# Substitutions in a nanobody modeled against an AraC-like DNA-binding protein

The starting design is a 124-residue nanobody that sits on a largely helical surface of an AraC-like DNA-binding protein from Actinomycetes, possibly a single domain of it. All structures and binding outcomes here are computed predictions, not measurements.

Target: MHEDPARRWTVAALAAEAGMSRAAFAARFTGLVGEPPLTYLTGWRMALGADLLRDTDMTVAAVARTVGYEDPFAFSVAFKRARGVSPSGWRRVR

Starting design: QVQLVESGGGLVQAGGSLKVSCAASGRLFSYLEVAWFRQAPGKEREFVSGINAFGGTNYADSVKGRFTISRDNTKNTVSLQMDSLKPEDTAVYYCAAMFRPIGVRTDPSAYAYWGQGTQVTVSS

Numbering is sequential along each chain and follows no antibody scheme. In the binder's CDR1 loop, Arg27, Leu28 and Tyr31 meet the target helix running from Trp44 to Asp55. In CDR3, Phe99, Pro101 and Ile102 cover an aromatic and aliphatic patch, while Arg100 pairs with target Glu17. Each candidate carries substitutions in the binder and is compared with the running best, initially this design.

## 1. Proline in place of Tyr31

Tyr31 in CDR1 packs against target Trp44, Ala47, Leu48 and Asp51, and hydrogen-bonds to Asp51 and the Ala47 backbone. Per the model, proline here probably lowers affinity. No reliable pose emerges, but proline lacks both the aromatic ring and the hydroxyl, which likely explains the loss.

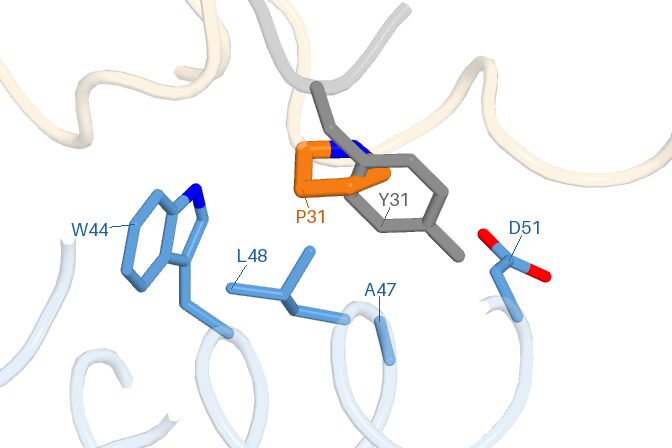
Proline in place of Tyr31 near target Trp44, Ala47, Leu48 and Asp51, with the old side chain gray, the new one orange and target residues blue. Here and below, any dashes link polar atoms that lie close in one sampled model; the discussion ignores those that don't recur across predictions.

## 2. Lysine in place of Arg27

Arg27 in CDR1 forms salt bridges with target Asp51 and Asp55. With lysine, predicted affinity is level with the running best. Lysine preserves the positive charge, but the pose is too uncertain to show whether the bridges survive.

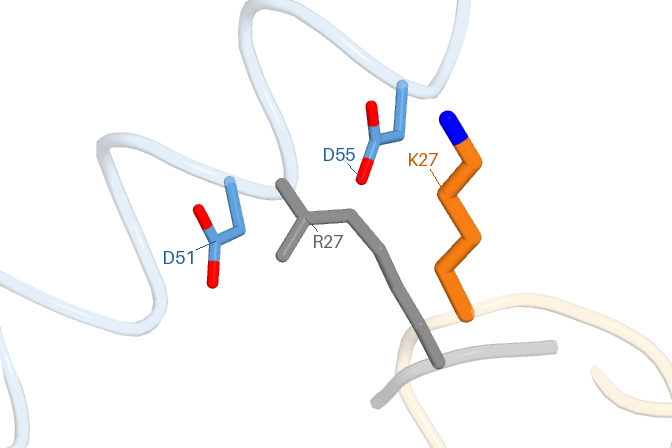
Lysine in place of Arg27, beside target Asp51 and Asp55.

## 3. Aspartate in place of Tyr31

Aspartate replaces the ring that lies along the target's Trp44–Asp51 stretch. The substitution leaves the binder's predicted hold looser. Its placement is unresolved; as with proline, losing tyrosine's packing and hydrogen bonding is the likely cost, perhaps compounded by repulsion from target Asp51.

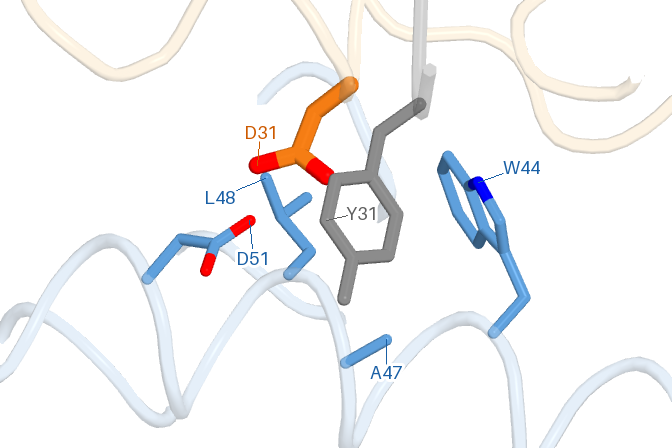
Aspartate in place of Tyr31, with target Trp44, Ala47, Leu48 and Asp51.

## 4. Valine in place of Pro101, glutamine in place of Asp107

In CDR3, Pro101 rests against target Trp9, Tyr40, Leu41 and Trp44, whereas Asp107 has no stable contact. The computed reading is probably no real difference in affinity. Valine could supply similar nonpolar bulk, though the model cannot place this candidate with confidence.

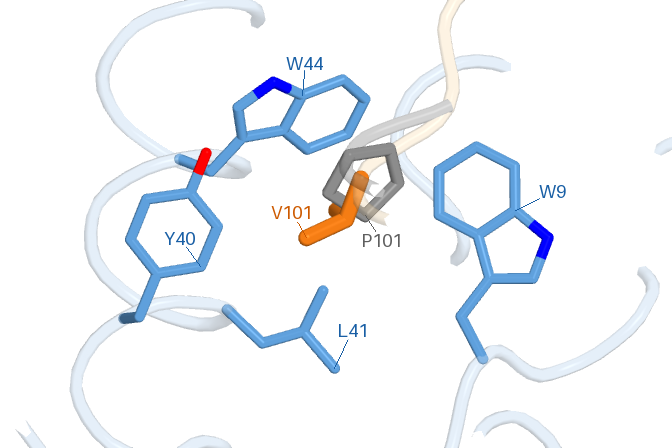
Valine in place of Pro101, overlaid on the earlier pose with target Trp9, Tyr40, Leu41 and Trp44.

## 5. Aspartate in place of Pro101

This candidate puts a charge where proline meets the target's aromatic cluster. Modeling suggests that the binder retains its affinity. The pose shifts: Asp101 touches target Leu41 and Trp44 and forms a salt bridge with Arg45. Binder Ala53 and Phe54 gain packing, while Phe99, Arg100 and Ile102 lose contacts with target Trp44, Glu17 and Phe25, respectively. Gains and losses plausibly cancel.

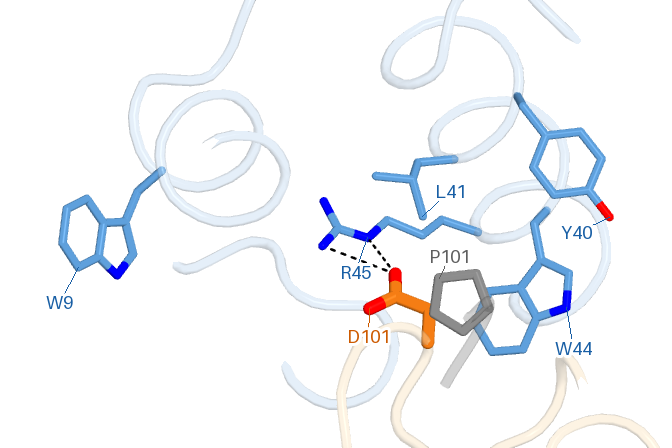
Aspartate in place of Pro101, among target Trp9, Tyr40, Leu41, Trp44 and Arg45.

## 6. Alanine in place of Ser109

Ser109 in CDR3 makes no lasting contact with the target. Alanine registers as no change in predicted affinity. It also stays off the interface, and a new salt bridge between binder Arg105 and target Glu3 brings no evident benefit.

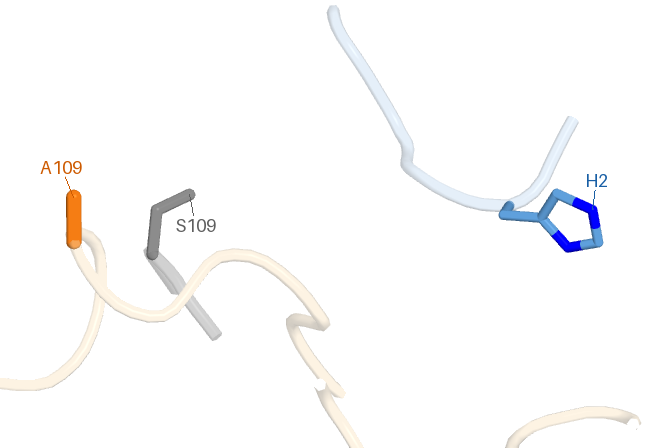
Alanine in place of Ser109, shown with target His2.

## 7. Aspartate in place of Ser109

The same noncontacting serine now becomes acidic. Per the model, this probably does not alter affinity. Asp109 finds no steady partner, which may explain the tolerance, although binder Phe99 loses its packing against target Trp44.

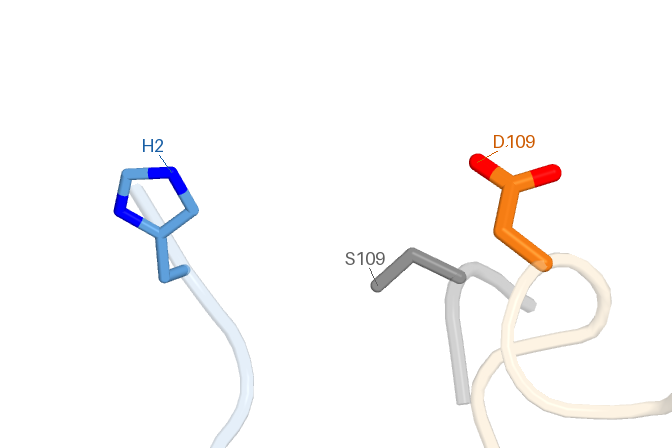
Aspartate in place of Ser109, shown with target His2.

## 8. Serine in place of Pro101

A small polar residue replaces the proline lodged against target Trp9, Tyr40, Leu41 and Trp44. After this substitution, the binder is expected to match the running best in affinity. The pose is uncertain, so contacts cannot explain the tolerance.

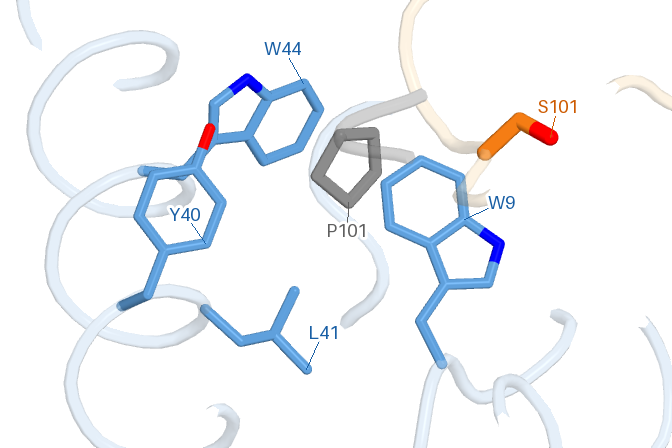
Serine in place of Pro101, overlaid on the earlier pose with target Trp9, Tyr40, Leu41 and Trp44.

## 9. Aspartate in place of Arg27

This substitution reverses the charge that pairs with target Asp51 and Asp55. It leaves the modeled hold about as it was. Asp27 lies close to the like-charged Asp55 without apparent penalty, suggesting that the original bridges contribute little here. The starting design remains the running best.

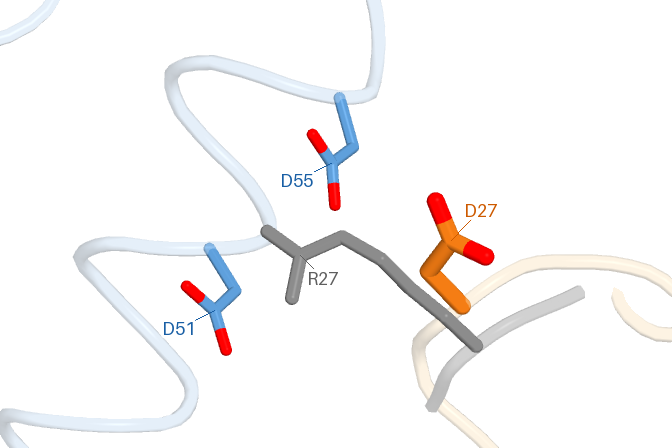
Aspartate in place of Arg27, beside target Asp51 and Asp55.

## 10. Tryptophan in place of Ile102, tyrosine in place of Arg105

In CDR3, Ile102 contacts target Leu14, Phe25 and Phe29, and Arg105 only grazes Glu17. The computed reading is a gain in affinity, and both substitutions are carried forward. Trp102 keeps Leu14 and Phe29, leaves Phe25, and reaches Pro37, Tyr40 and Leu41; Tyr105 has no stable contact. The larger ring plausibly fills this hydrophobic patch better, but the two effects are not separated.

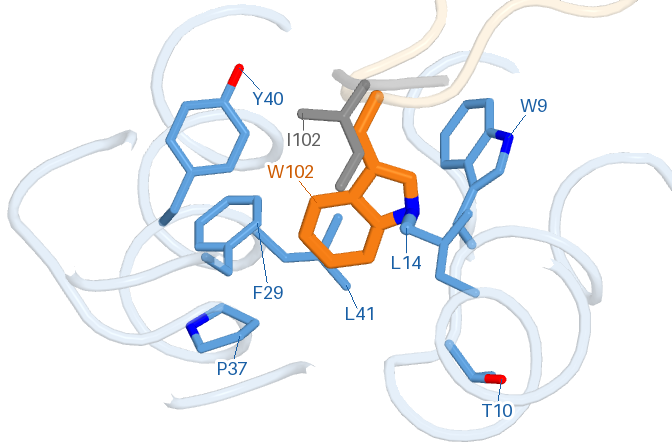
Tryptophan in place of Ile102, among target Trp9, Leu14, Phe29, Pro37, Tyr40 and Leu41.

## 11. Tyrosine in place of Arg27, alanine in place of Pro101

In the running best, Arg27 bridges target Asp51 and Asp55, while Pro101 contacts Trp9, Leu41 and Trp44 and hydrogen-bonds through its backbone to Tyr40. Modeling suggests that the binder loses a great deal of affinity. No dependable pose results. Charge and ring packing are removed together, so neither substitution can be blamed alone.

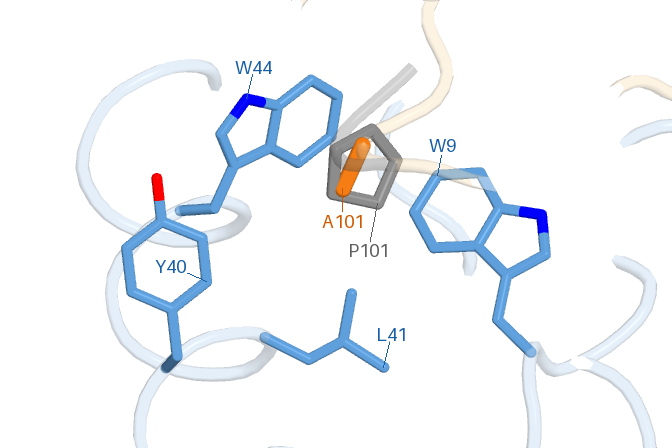
Alanine in place of Pro101, with target Trp9, Tyr40, Leu41 and Trp44.

## 12. Methionine in place of Arg100, tyrosine in place of Pro101

Arg100 now only brushes target Trp9 and Trp44, while Pro101 packs against both and Leu41. The pair registers as a regression in predicted affinity. The pose is unresolved; tyrosine may crowd the site, or the loss of arginine may matter.

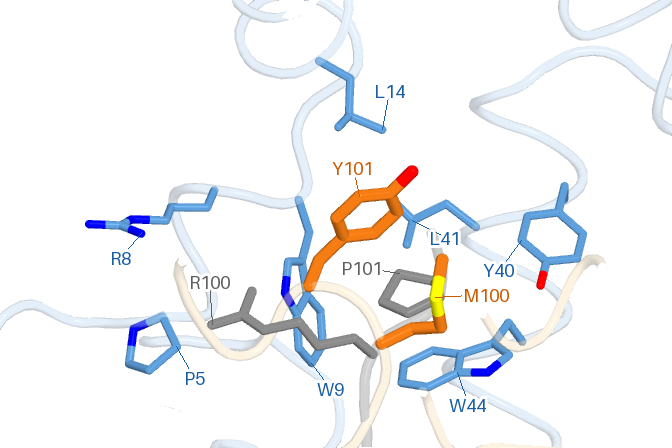
Tyrosine in place of Pro101 and methionine in place of Arg100, overlaid on the earlier pose with target Trp9, Tyr40, Leu41 and Trp44.

## 13. Isoleucine in place of Gly56

Gly56 in CDR2 has no consistent target contact. Per the model, isoleucine probably leaves affinity unchanged. It reaches target Leu32, but this nonpolar contact apparently adds too little, and it is not kept.

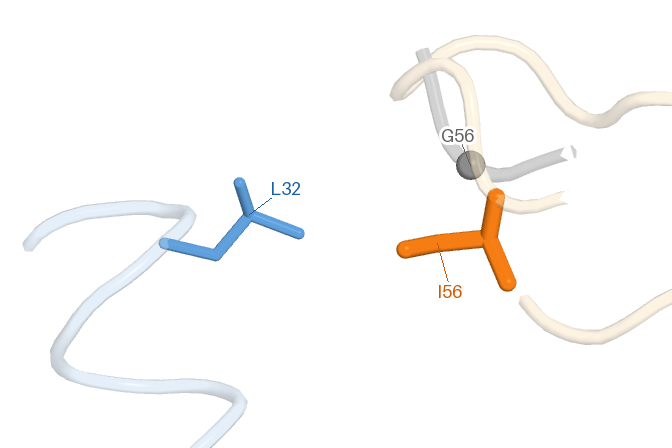
Isoleucine in place of Gly56, beside target Leu32.

## 14. Lysine in place of Arg27, leucine in place of Arg100

Arg27 pairs with target Asp51 and Asp55, and Arg100 lightly touches Trp9 and Trp44. After these substitutions, the binder shows a predicted loss in affinity, with no trustworthy pose. Lysine at position 27 is neutral in the starting design, which points toward Leu100, although the background differs.

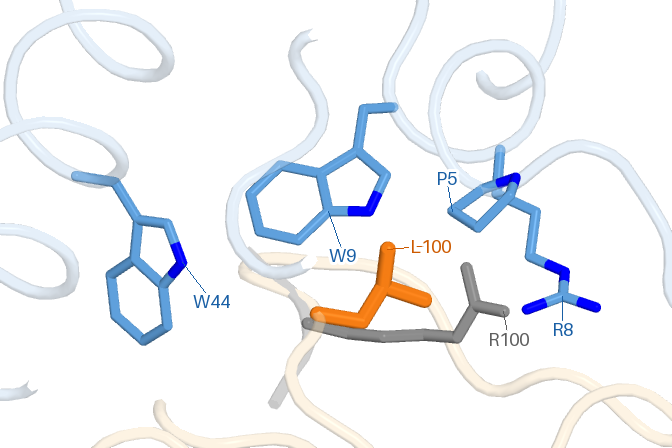
Leucine in place of Arg100, with target Pro5, Arg8, Trp9 and Trp44.

## 15. Tyrosine in place of Phe99, isoleucine in place of Trp102

Phe99 lies against target Trp44, Leu48 and Thr66, and Trp102 spans Leu14, Phe29, Pro37, Tyr40 and Leu41. The pair leaves the predicted hold looser, and the pose is unclear. This fits a need for bulk at position 102, but the added hydroxyl at position 99 could also be responsible.

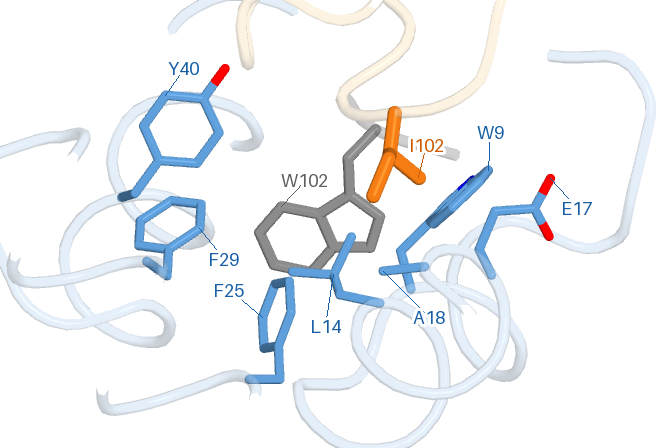
Isoleucine in place of Trp102, with target Trp9, Leu14, Phe25, Phe29 and Tyr40.

## 16. Leucine in place of Pro101

Leucine alone replaces the proline that contacts target Trp9, Tyr40, Leu41 and Trp44. The computed reading is probably a loss in affinity. Without a reliable pose the cause is tentative: proline's compact, rigid ring may matter more beside Trp102, since the starting design tolerates changes here.

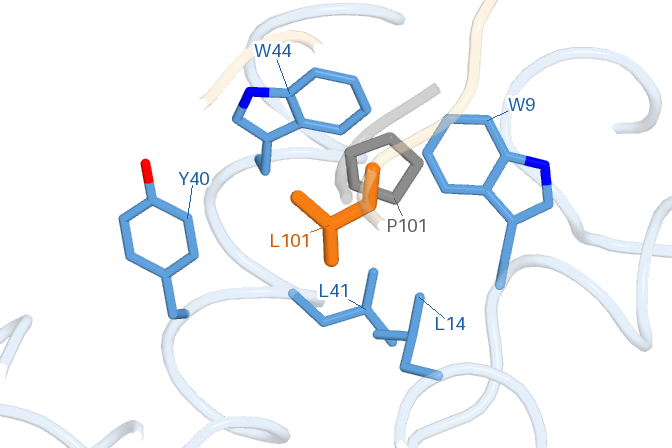
Leucine in place of Pro101, with target Trp9, Tyr40, Leu41 and Trp44.

## 17. Lysine in place of Tyr105

Tyr105 in CDR3 has no steady partner on the target. Modeling suggests that with lysine the binder gains greatly in affinity, and this candidate becomes the running best. Lys105 forms a salt bridge with target Glu17. Binder Tyr31 adds a backbone hydrogen bond to target Trp44, and binder Trp102 reaches target Thr10. The charge pair may help seat the whole interface, though the original arginine barely engages Glu17.

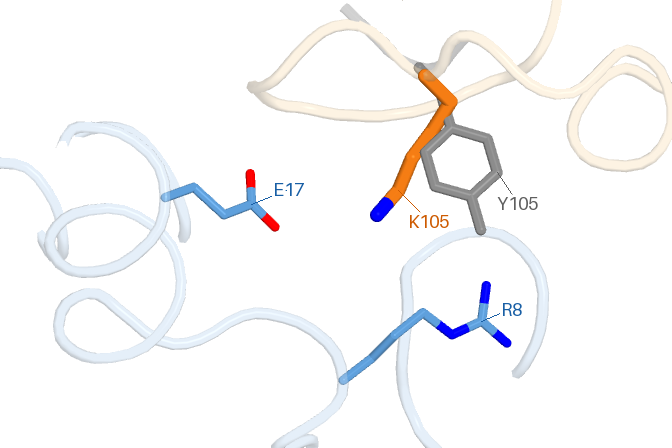
Lysine in place of Tyr105, with target Arg8 and Glu17.

## 18. Tyrosine in place of Phe54

Phe54 in CDR2 rests on target Phe29, Val33 and Tyr40. Tyrosine registers as an improvement in predicted affinity and is kept. It touches the same residues, so the contacts do not explain the gain.

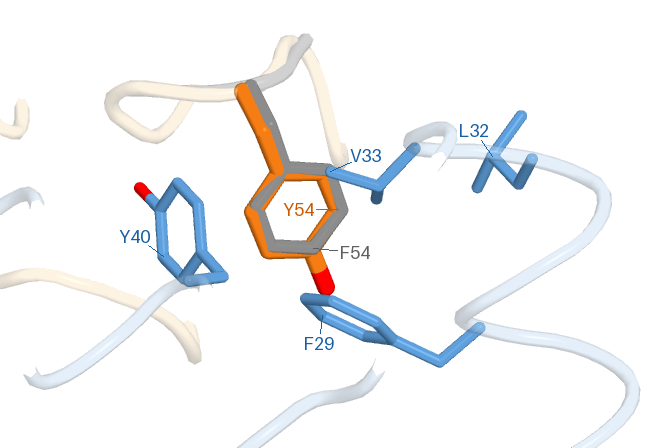
Tyrosine in place of Phe54, with target Phe29, Leu32, Val33 and Tyr40.

## The resulting design

The best design overall carries Tyr54, Trp102 and Lys105. It is predicted to bind far better than the starting design, with moderate confidence in the interface.

Final design: QVQLVESGGGLVQAGGSLKVSCAASGRLFSYLEVAWFRQAPGKEREFVSGINAYGGTNYADSVKGRFTISRDNTKNTVSLQMDSLKPEDTAVYYCAAMFRPWGVKTDPSAYAYWGQGTQVTVSS

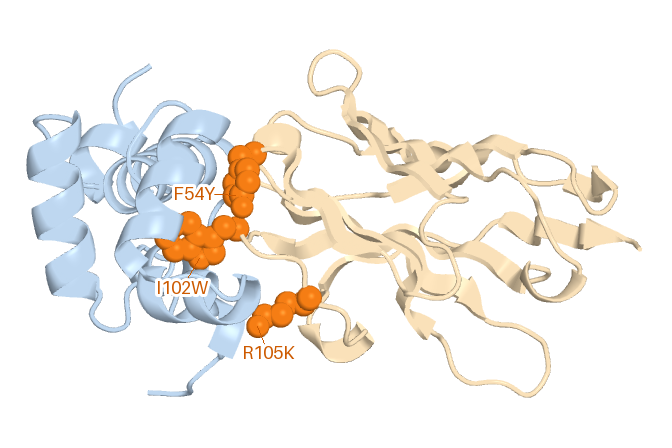
The whole final complex, with the target pale blue, the binder pale orange and side chains that differ from the start as orange spheres.

## What the target wants from a binder

The predictions favor aromatic coverage of the target's hydrophobic surface. Binder Tyr31 supplies packing and hydrogen bonds along the Trp44–Asp51 helix, and Phe99 covers target Trp44, Leu48 and Thr66. Tryptophan at position 102 spans target Trp9, Leu14, Phe29 and Pro37 through Leu41, though it is never tested alone. Beside it, a compact proline is favored at position 101, and tyrosine is preferred to phenylalanine at position 54.

Lysine at position 105 is strongly favored over tyrosine, although its bridge to target Glu17 is not among the final model's contacts. Binder Arg27 and Leu28 meet target Asp51, but the charge at position 27 appears dispensable in the starting design. The substitutions tried at positions 56 and 109 make little difference.

The predictions argue against proline or aspartate at position 31 and against leucine at position 101 once Trp102 is present. Nonpolar replacements for Arg100 also look unfavorable, though that evidence comes only from paired substitutions.